# Side-chain changes in a minibinder against a HicB-like antitoxin

The starting design is an 81-residue minibinder with three strands and a helix, and its model does not settle on a reliable position against the target. That target is a HicB-like antitoxin domain-containing protein from a toxin-antitoxin system of Clostridia.

Target sequence: MYESNYIFPAIIEYLGEKDYNVSFVDLNIMTYGQSLAEAFDMAEDALKLEIFDLYSDKLEIPKATDVKDITVKEGQTLILVKVKLMDILKEYDNKAVKKTLTIPSWLDKLGDEHKVNYSQILQEALKEKFKVN

Starting binder sequence: MKKVIGVKAYIKRIEPLEGGRILVEFRVRVILRDVETGEEDDAVATIRLVVLEKDFSRIARQLFEEAMKRAKEEVEEELRQ

This is the structural model for those sequences.
């Protein structure tokens, strides 16, 4: 079961010369920015893509470490990055997926005779059923 | 025609190799805009670089930049097909 919201702690470290390193405590991902604002944006982007990867592969998303259990060293700043699964899916979940289906033989022959794009028809039918564009 | 308007990278994993080397695997989001419609889309590339572990902290920024450059070039080449 996936949650609707995820909050993960990350550590920002200023490395001098406008370099800010970002590393996540519970996820083995890191990124950087050349300003504090960019580092925050990069952290959010990295987390969204990592959550999407885990979700897409049907993998378990790790439990976030409680903030009080995280040791922050001198020169480091702890931040909390919040992402919403629905926002992630709207942004990234437009990839085609393969579905294996069985239909009656007479429909298959009819579709073949008219050179129908079965995938397109399926997509149109699903969009109509759920009243989405 | 789609044009690259942004490139963002993060490190997905670091894997130790023999000889004091590490494999650094980047995920790189290449952001595209259709010049006629203005619609934006993403291509995600995976770039793998091998470096000496002892050098990593010193050259991390250059590694990010190299990964973004390679991913951008990969995506641009595919658009020309």
């Amino acid at each position: 079961m996936y949650e609707s919201n995820y909050i993960f702690p990350a550590i920002i470290e200023y490395l001098g010369e406008k370099d800010y390193n970002v590393s996540f405590v519970d996820l083995n991902i890191m990124t950087y920015g050349q300003s504090l604002a960019e580092a925050f944006d990069m952290a959010e982007d990295a987390l969204k893509l990592e959550i999407f990867d885990l979700y897409s592969d049907k993998l378990e998303i790790p439990k976030a470490t409680d903030v009080k259990d995280i040791t922050v060293k001198e020169g480091q700043t702890l931040i909390l990055v919040k992402v919403k699964l629905m926002d992630i899916l709207k942004e990234y979940d437009n990839k085609a997926v393969k579905k294996t289906l069985t239909i009656p033989s007479w429909l298959d022959k009819l579709g073949d005779e008219h050179k129908v794009n079965y995938s397109q028809i399926l997509q149109e039918a699903l969009k109509e059923k759920f009243k989405v564009n | 025609m789609k044009k690259v308007i942004g490139v963002k990278a993060y490190i997905k994993r670091i894997e130790p190799l023999e000889g004091g080397r590490i494999l650094v695997e980047f995920r790189v989001r290449v952001i595209l805009r259709d010049v006629e419609t203005g619609e934006e889309d993403d291509a995600v590339a995976t770039i793998r670089l091998v470096v000496l572990e002892k050098d990593f902290s010193r050259i991390a920024r250059q590694l990010f930049e190299e990964a973004m450059k390679r991913a951008k070039e990969e995506v641009e080449e595919e658009l020309r097909q």

All structures are computed, and every statement about binding is a prediction drawn from a modeled interface, not a measurement. Each round alters the best design so far, called the reference, and is compared with it.

## Round 1: K12G

With K12G, in the binder's first strand, predicted binding is weaker. Neither version docks reliably, so contacts cannot explain the result. Glycine removes a positive charge and is generally a poor strand former, and either could matter. The starting design remains the reference.

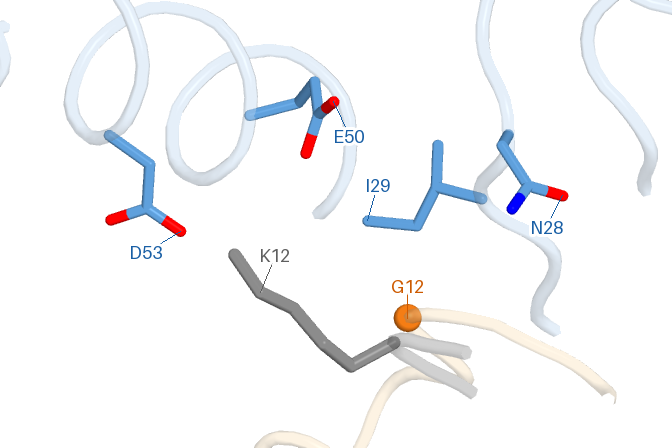
K12G with target N28, I29, E50 and D53; close-ups show the old side chain in gray, the new one in orange and target residues in blue. Here and below, any dashes link polar atoms that lie close in one sampled model; only those that persist from model to model count as bonds in the text.

## Round 2: F64I

F64I, in the binder's helix, is expected to hurt. It trades a flat aromatic ring for a smaller, branched side chain that suits helices less well. The binder's placement is uncertain before and after, so the loss cannot be traced to a contact. Phenylalanine stays.

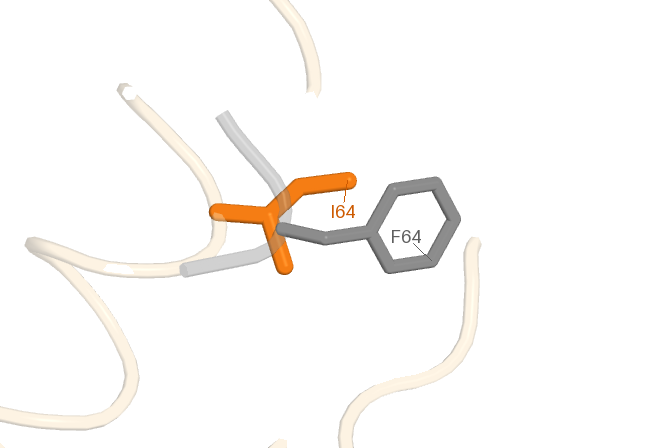
F64I, with the old binder laid onto the new pose and no target residue near enough to draw.

## Round 3: V35I

V35I leaves predicted binding about the same. The change adds one carbon to a hydrophobic side chain in a binder loop, and the complex still has no well-defined arrangement. It is not carried forward.

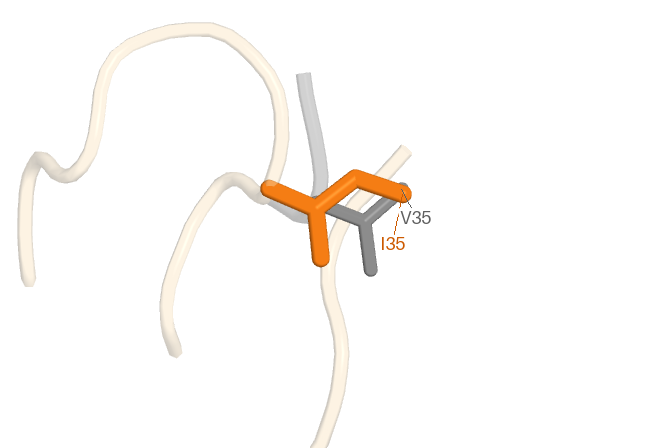
V35I, with no target residue close enough to show.

## Round 4: R29A

R29A, in the binder's second strand, makes little difference to the prediction and is set aside. Alanine removes a long, charged side chain, but with neither design firmly placed, this says little about what arginine would do in a formed interface.

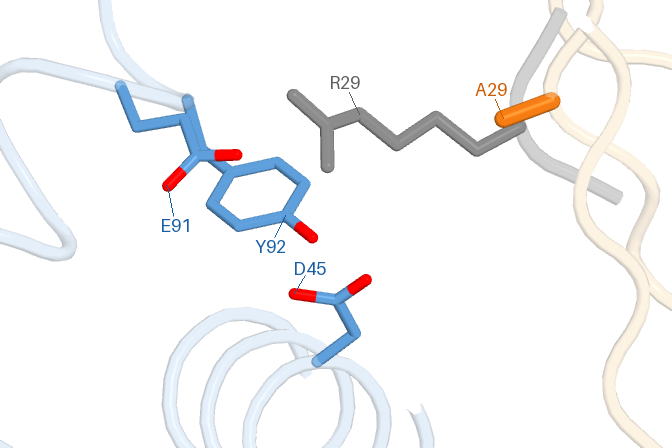
R29A with target D45, E91 and Y92.

## Round 5: Y10F

Y10F, in the binder's first strand, comes out level with the reference in silico. The ring is preserved and only its hydroxyl is removed. Docking remains too uncertain to assign either group a partner, and tyrosine is retained.

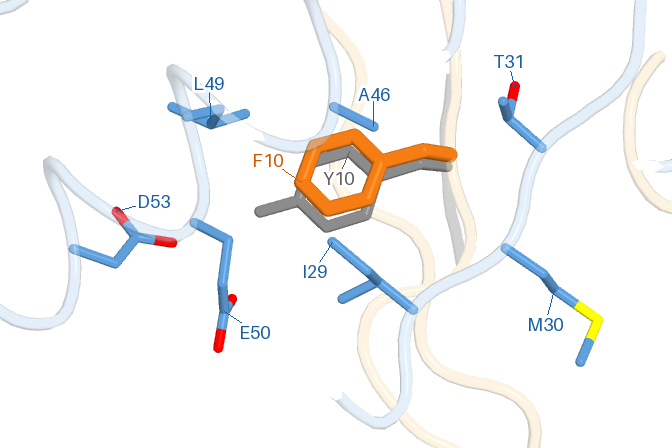
Y10F with target I29, M30, T31, A46, L49, E50 and D53.

## Round 6: A60R

With A60R, in the binder's helix, predicted binding is far stronger. The alanine version has no dependable placement, whereas the arginine version forms a well-defined complex. Binder R60 makes a salt bridge with target D19, and it both hydrogen-bonds to target N21 and rests against it.

Arginine's long side chain ends in a charged group with several hydrogen-bond donors, so it can serve a carboxylate and an amide at once, which alanine cannot. This probably anchors the helix against the target's strands. The A60R design becomes the reference.

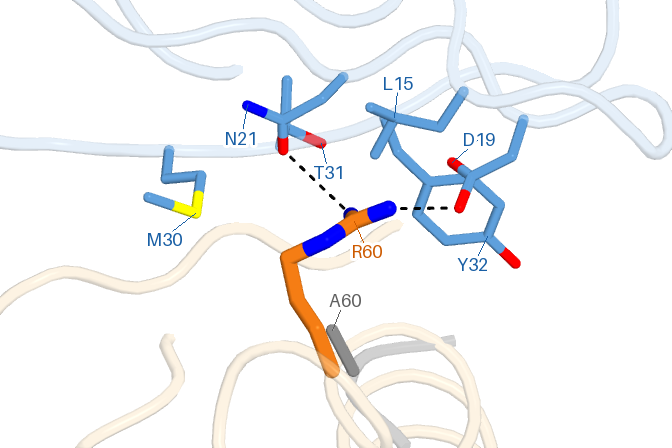
A60R with target L15, D19, N21, M30, T31 and Y32.

## Round 7: Y10W/F64V

Y10W/F64V comes out far behind in the prediction. In the reference, binder Y10 lies against target I29, A46, L49 and E50 and hydrogen-bonds to E50, while binder F64 reaches from the helix to target T31 and Y32. With both replaced, the binder no longer docks reliably.

Tryptophan may be too bulky for the first site, and valine too short for the second. The two effects cannot be separated here, and neither change is kept.

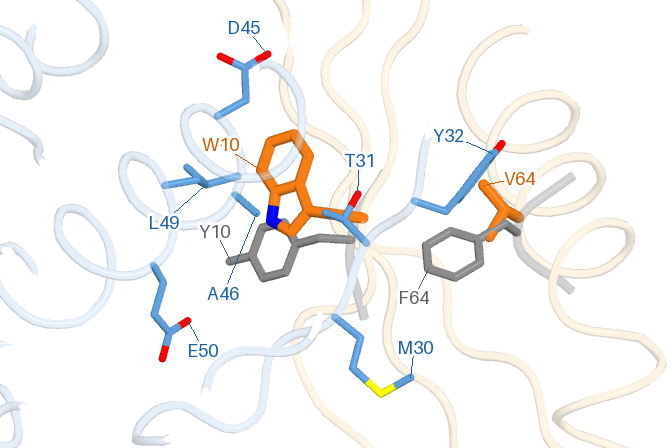
Y10W/F64V with target M30, T31, Y32, D45, A46, L49 and E50.

## Round 8: R29I

Predicted affinity decreases sharply with R29I. From the second strand, binder R29 forms salt bridges with target D45 and E91, leans on L49 and Y92, and hydrogen-bonds to Y92. Isoleucine keeps only the L49 contact, and binder Y10 also loses its packing against target E50.

A short hydrocarbon seems a poor substitute for a side chain that spans two acids. The neutral result for R29A likely reflects the lack of a settled interface in that earlier design. Arginine stays.

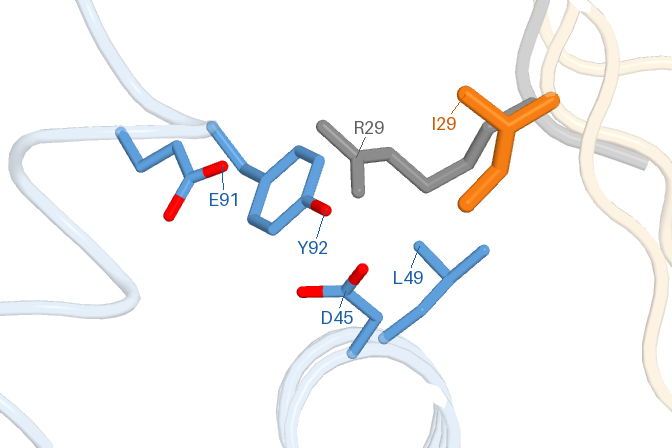
R29I with target D45, L49, E91 and Y92.

## Round 9: K8M

K8M, in the first strand, underperforms in silico. Binder K8 touches target M42 and forms a salt bridge with D45. Methionine, similar in length but uncharged, touches both residues and loses the bridge. The charged tip therefore appears to contribute something that packing does not replace, and lysine is retained.

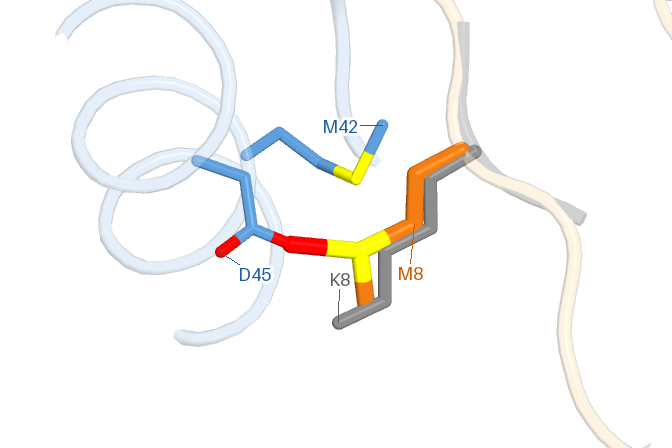
K8M with target M42 and D45.

## Round 10: D42N

D42N, in the third strand, is expected to help. Binder D42 rests against target Y92 but holds its negative charge close to target E91. Asparagine keeps the Y92 contact and forms a hydrogen bond to the backbone of E91. Nearby, binder V44 gains contact with target Y92, while binder R29 loses its hydrogen bond to that tyrosine.

Because the two side chains have nearly the same shape, relief of charge repulsion is a plausible cause, perhaps aided by the new hydrogen bond. The reference now carries D42N/A60R.

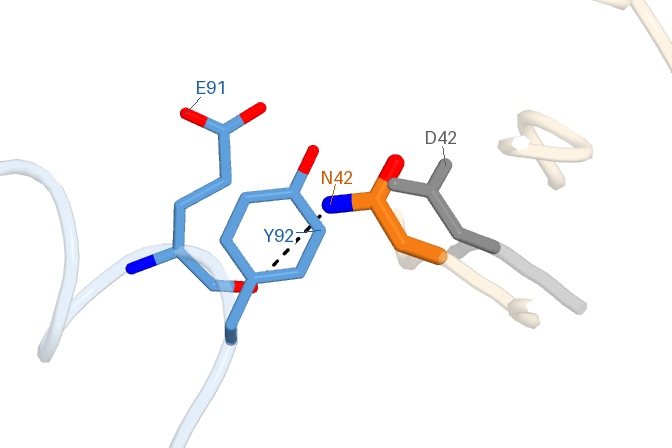
D42N with target E91 and Y92.

## Round 11: K8W/R70E

Predicted binding is weaker with K8W/R70E, and the pair is dropped. Tryptophan at binder position 8 extends the packing from target M42 and D45 to A46 and L49, but gives up the salt bridge with D45. Position 70, in the binder's helix, has no lasting target contact in either form.

Binder R29 gains contacts with target E91 and Y92 but loses its own bridge to D45. Binder N42 loses its hydrogen bond to target E91, and binder V44 parts from target Y92. Leaving D45 without these two charged partners may explain the decline, in line with K8M, although R70E could contribute.

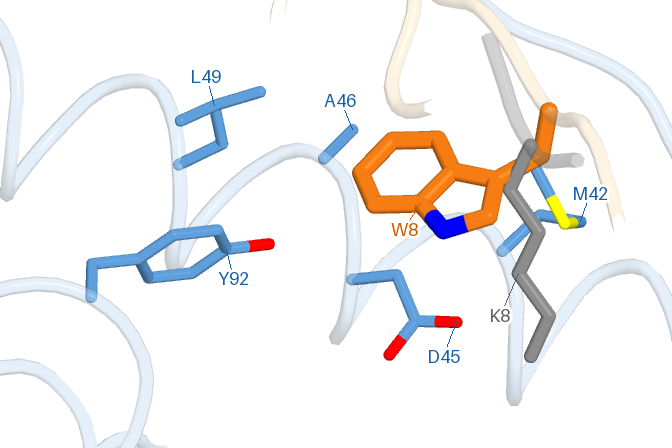
K8W with target M42, D45, A46, L49 and Y92.

## Round 12: R27Y/N42M

R27Y/N42M falls behind the reference in the prediction. In the second strand, binder R27 forms a salt bridge with target D53, which tyrosine exchanges for contact with target L49. Methionine at binder position 42 loses asparagine's contacts with target E91 and Y92 and finds no steady replacement.

Binder Y10 also shifts from target E50 toward T31, M42 and D45, and binder K8 no longer packs against D45. Each change removes a polar interaction, so either could be responsible. Neither is kept.

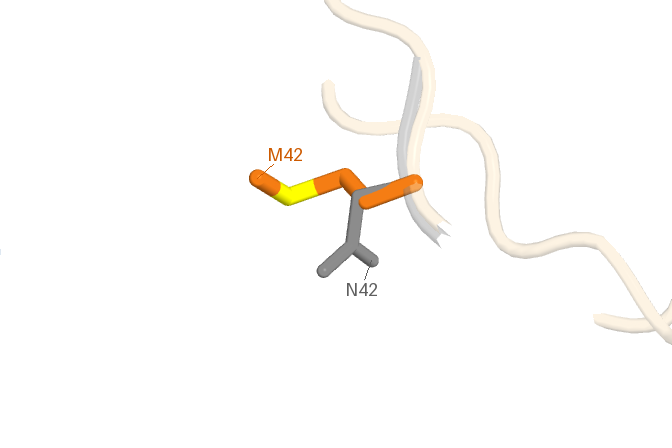
N42M, with the old binder laid onto the new pose and no target residue within drawing range.

## Round 13: I11Y/R29K

I11Y/R29K underperforms by a wide margin in silico, although the contacts hardly differ. Binder position 11, in the first strand, keeps its packing and its backbone-to-backbone hydrogen bond with target M30. Lysine at binder position 29 preserves the salt bridges with target D45 and E91 and also touches Y92, while binder K12 gains contact with target I29.

These contacts do not explain the loss, and it cannot be assigned to one change. The reference is unchanged.

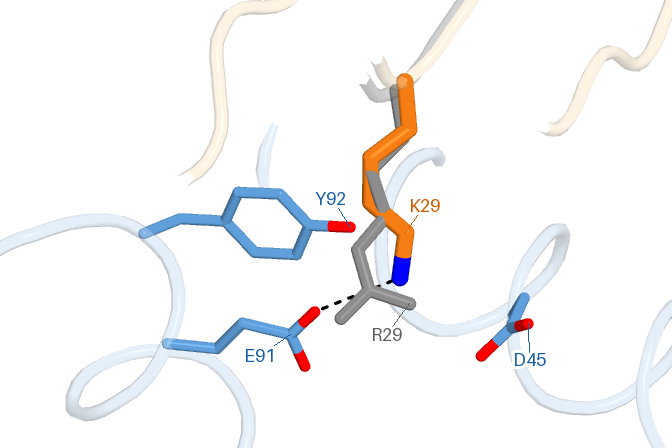
R29K with target D45, E91 and Y92.

## Round 14: Y10F

Applied to the current reference, Y10F again leaves predicted affinity essentially unchanged. Phenylalanine lies against target I29, A46, L49 and E50 as tyrosine does, but cannot hydrogen-bond to E50. This suggests that the ring supplies most of the position's value and the hydroxyl little. Tyrosine remains in place.

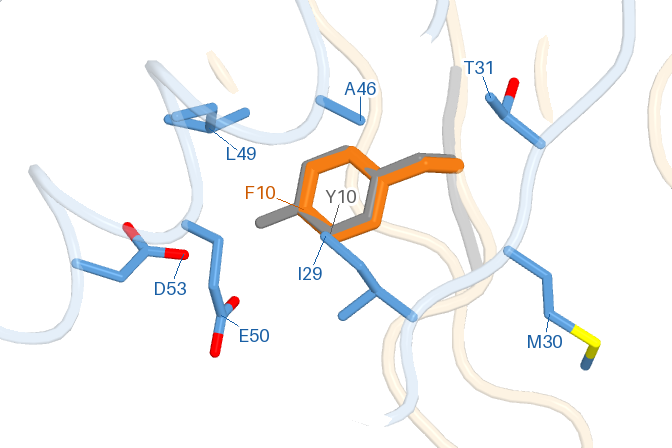
Y10F alongside target I29, M30, T31, A46, L49, E50 and D53.

## Round 15: F64W

Predicted affinity decreases with F64W. The larger ring keeps phenylalanine's contacts with target T31 and Y32 and adds M30. Binder I14 also gains contact with target M30, and binder R60 with target L15, but binder R61 loses its packing against target D19 and Y32.

The extra bulk may alter how the helix sits. Together with the isoleucine and valine variants, this points to phenylalanine as the best fit among those tried, and it stays.

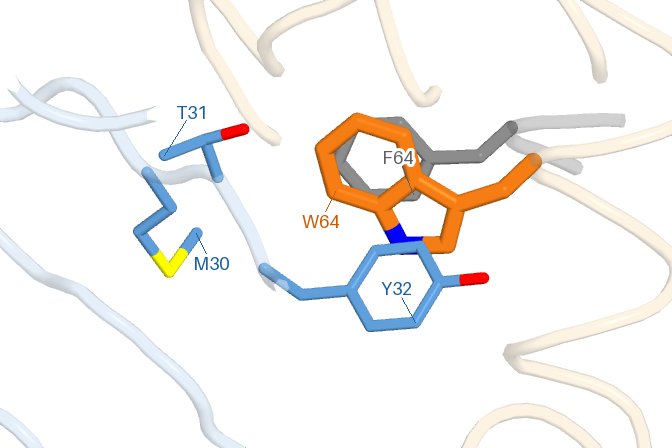
F64W with target M30, T31 and Y32.

## Round 16: R29E

R29E is expected to hurt and is not adopted. Glutamate loses both of arginine's salt bridges, to target D45 and E91, and only grazes Y92. Binder Y10 moves from target E50 toward T31, M42 and D45, and binder K8 loses its packing against D45.

An acid is probably a poor match for this acidic patch. Charge alone does not explain the position, however, since the decline is milder than with neutral isoleucine on an earlier reference, or with the pair containing lysine.

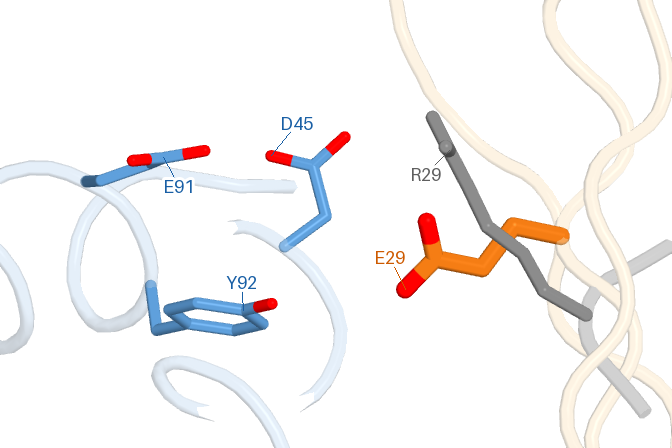
R29E with target D45, E91 and Y92.

## Round 17: E65R

E65R, in the helix, neither helps nor hurts appreciably in the prediction. Binder E65 only brushes target Y32, and arginine makes no persistent contact. The position seems peripheral enough to accept either charge, and the reference stands.

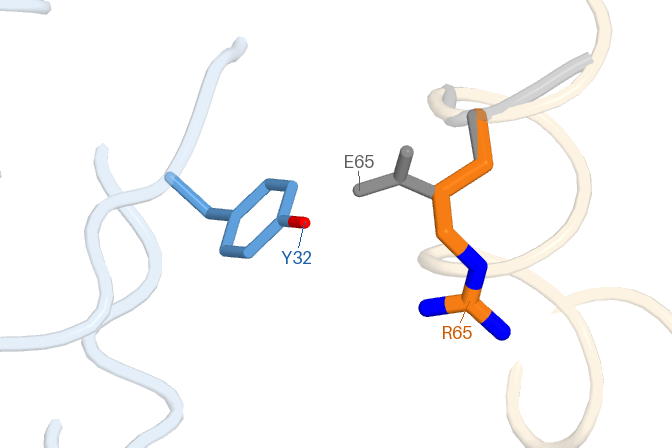
E65R with target Y32.

## Round 18: V44L/R61I

V44L/R61I comes out ahead in the prediction. In the binder's third strand, leucine keeps valine's contacts with target L49 and Y92. In the helix, isoleucine keeps arginine's packing against target D19 and Y32 but gives up a hydrogen bond to the backbone of target E17. New packing appears between binder K12 and target E50, binder R27 and target L49, and binder R29 and target Y92.

Leucine's longer reach may fill its hydrophobic site better, and isoleucine may provide similar packing with less flexibility than arginine. Neither is tested alone, so the gain belongs to the pair, and both enter the reference.

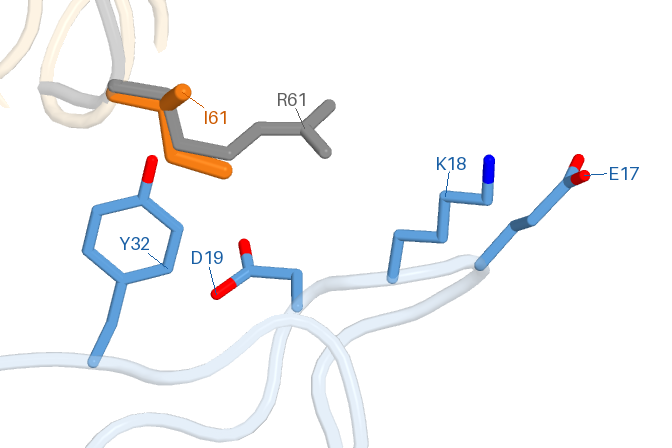
R61I with target E17, K18, D19 and Y32.

## Round 19: A45K

Predicted binding is about the same with A45K, in the binder's third strand. Neither alanine nor lysine makes steady contact with the target, consistent with a side chain facing away from it. Binder R29 regains a hydrogen bond to target Y92 without evident benefit, and the change is not kept.

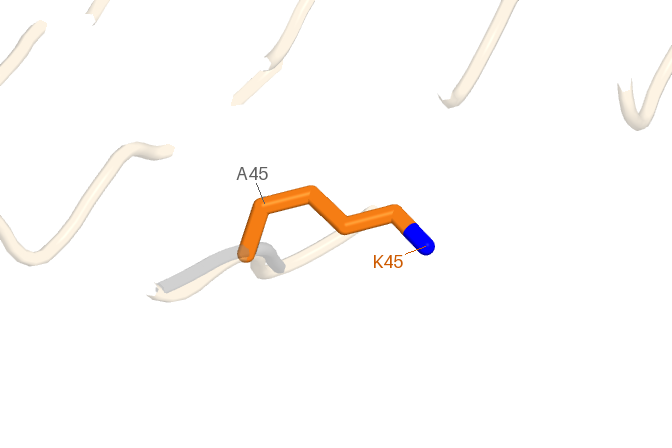
A45K, with no target residue near enough to draw.

## The best design: D42N/V44L/A60R/R61I

The best design overall is the one from round 18. Its predicted binding is far stronger than that of the starting design, and its interface is modeled with confidence.

Final binder sequence: MKKVIGVKAYIKRIEPLEGGRILVEFRVRVILRDVETGEEDNALATIRLVVLEKDFSRIRIQLFEEAMKRAKEEVEEELRQ

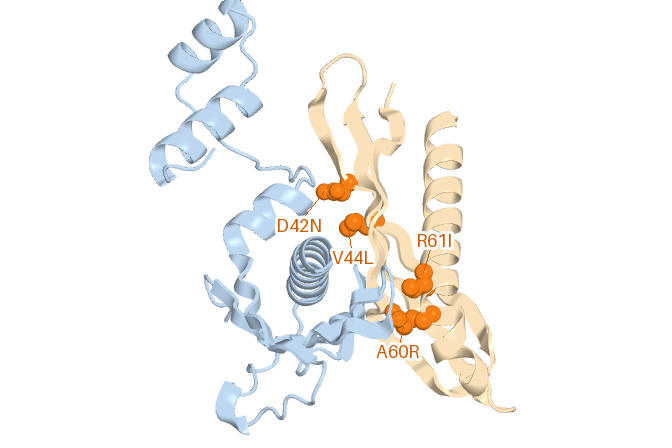
The whole final complex, with the target in pale blue, the binder in pale orange and the side chains that differ from the start as orange spheres.

## What the target wants from a binder

The predictions favor positive side chains that reach particular target acids. Arginine at binder position 60, paired with target D19 and N21, gives the largest gain. Arginine is also the preferred residue at position 29, between target D45 and E91, and lysine at position 8, beside D45. Binder K12 bridges to target E50 and D53, and binder R27 to D53, though the evidence for these two is less direct.

Around these charges, the models favor hydrophobic side chains of fitting size. Binder position 10 takes tyrosine or phenylalanine against target I29, A46 and L49, and position 64 does best with phenylalanine against target T31 and Y32. Binder L44 and I61 are favored as a pair. The backbone of binder A9 and I11 hydrogen-bonds to target T31 and M30, respectively, while binder I11 and F56 cover M30. At binder position 42, neutral asparagine is preferred, although the final model shows only its contact with target Y92.

The predictions argue against placing acids near target D45 or E91, trading salt bridges for hydrophobic contact, and enlarging or shrinking binder F64. Additional contacts do not reliably mean stronger predicted binding, and the charge changes at peripheral binder positions 45 and 65 are expected to do little.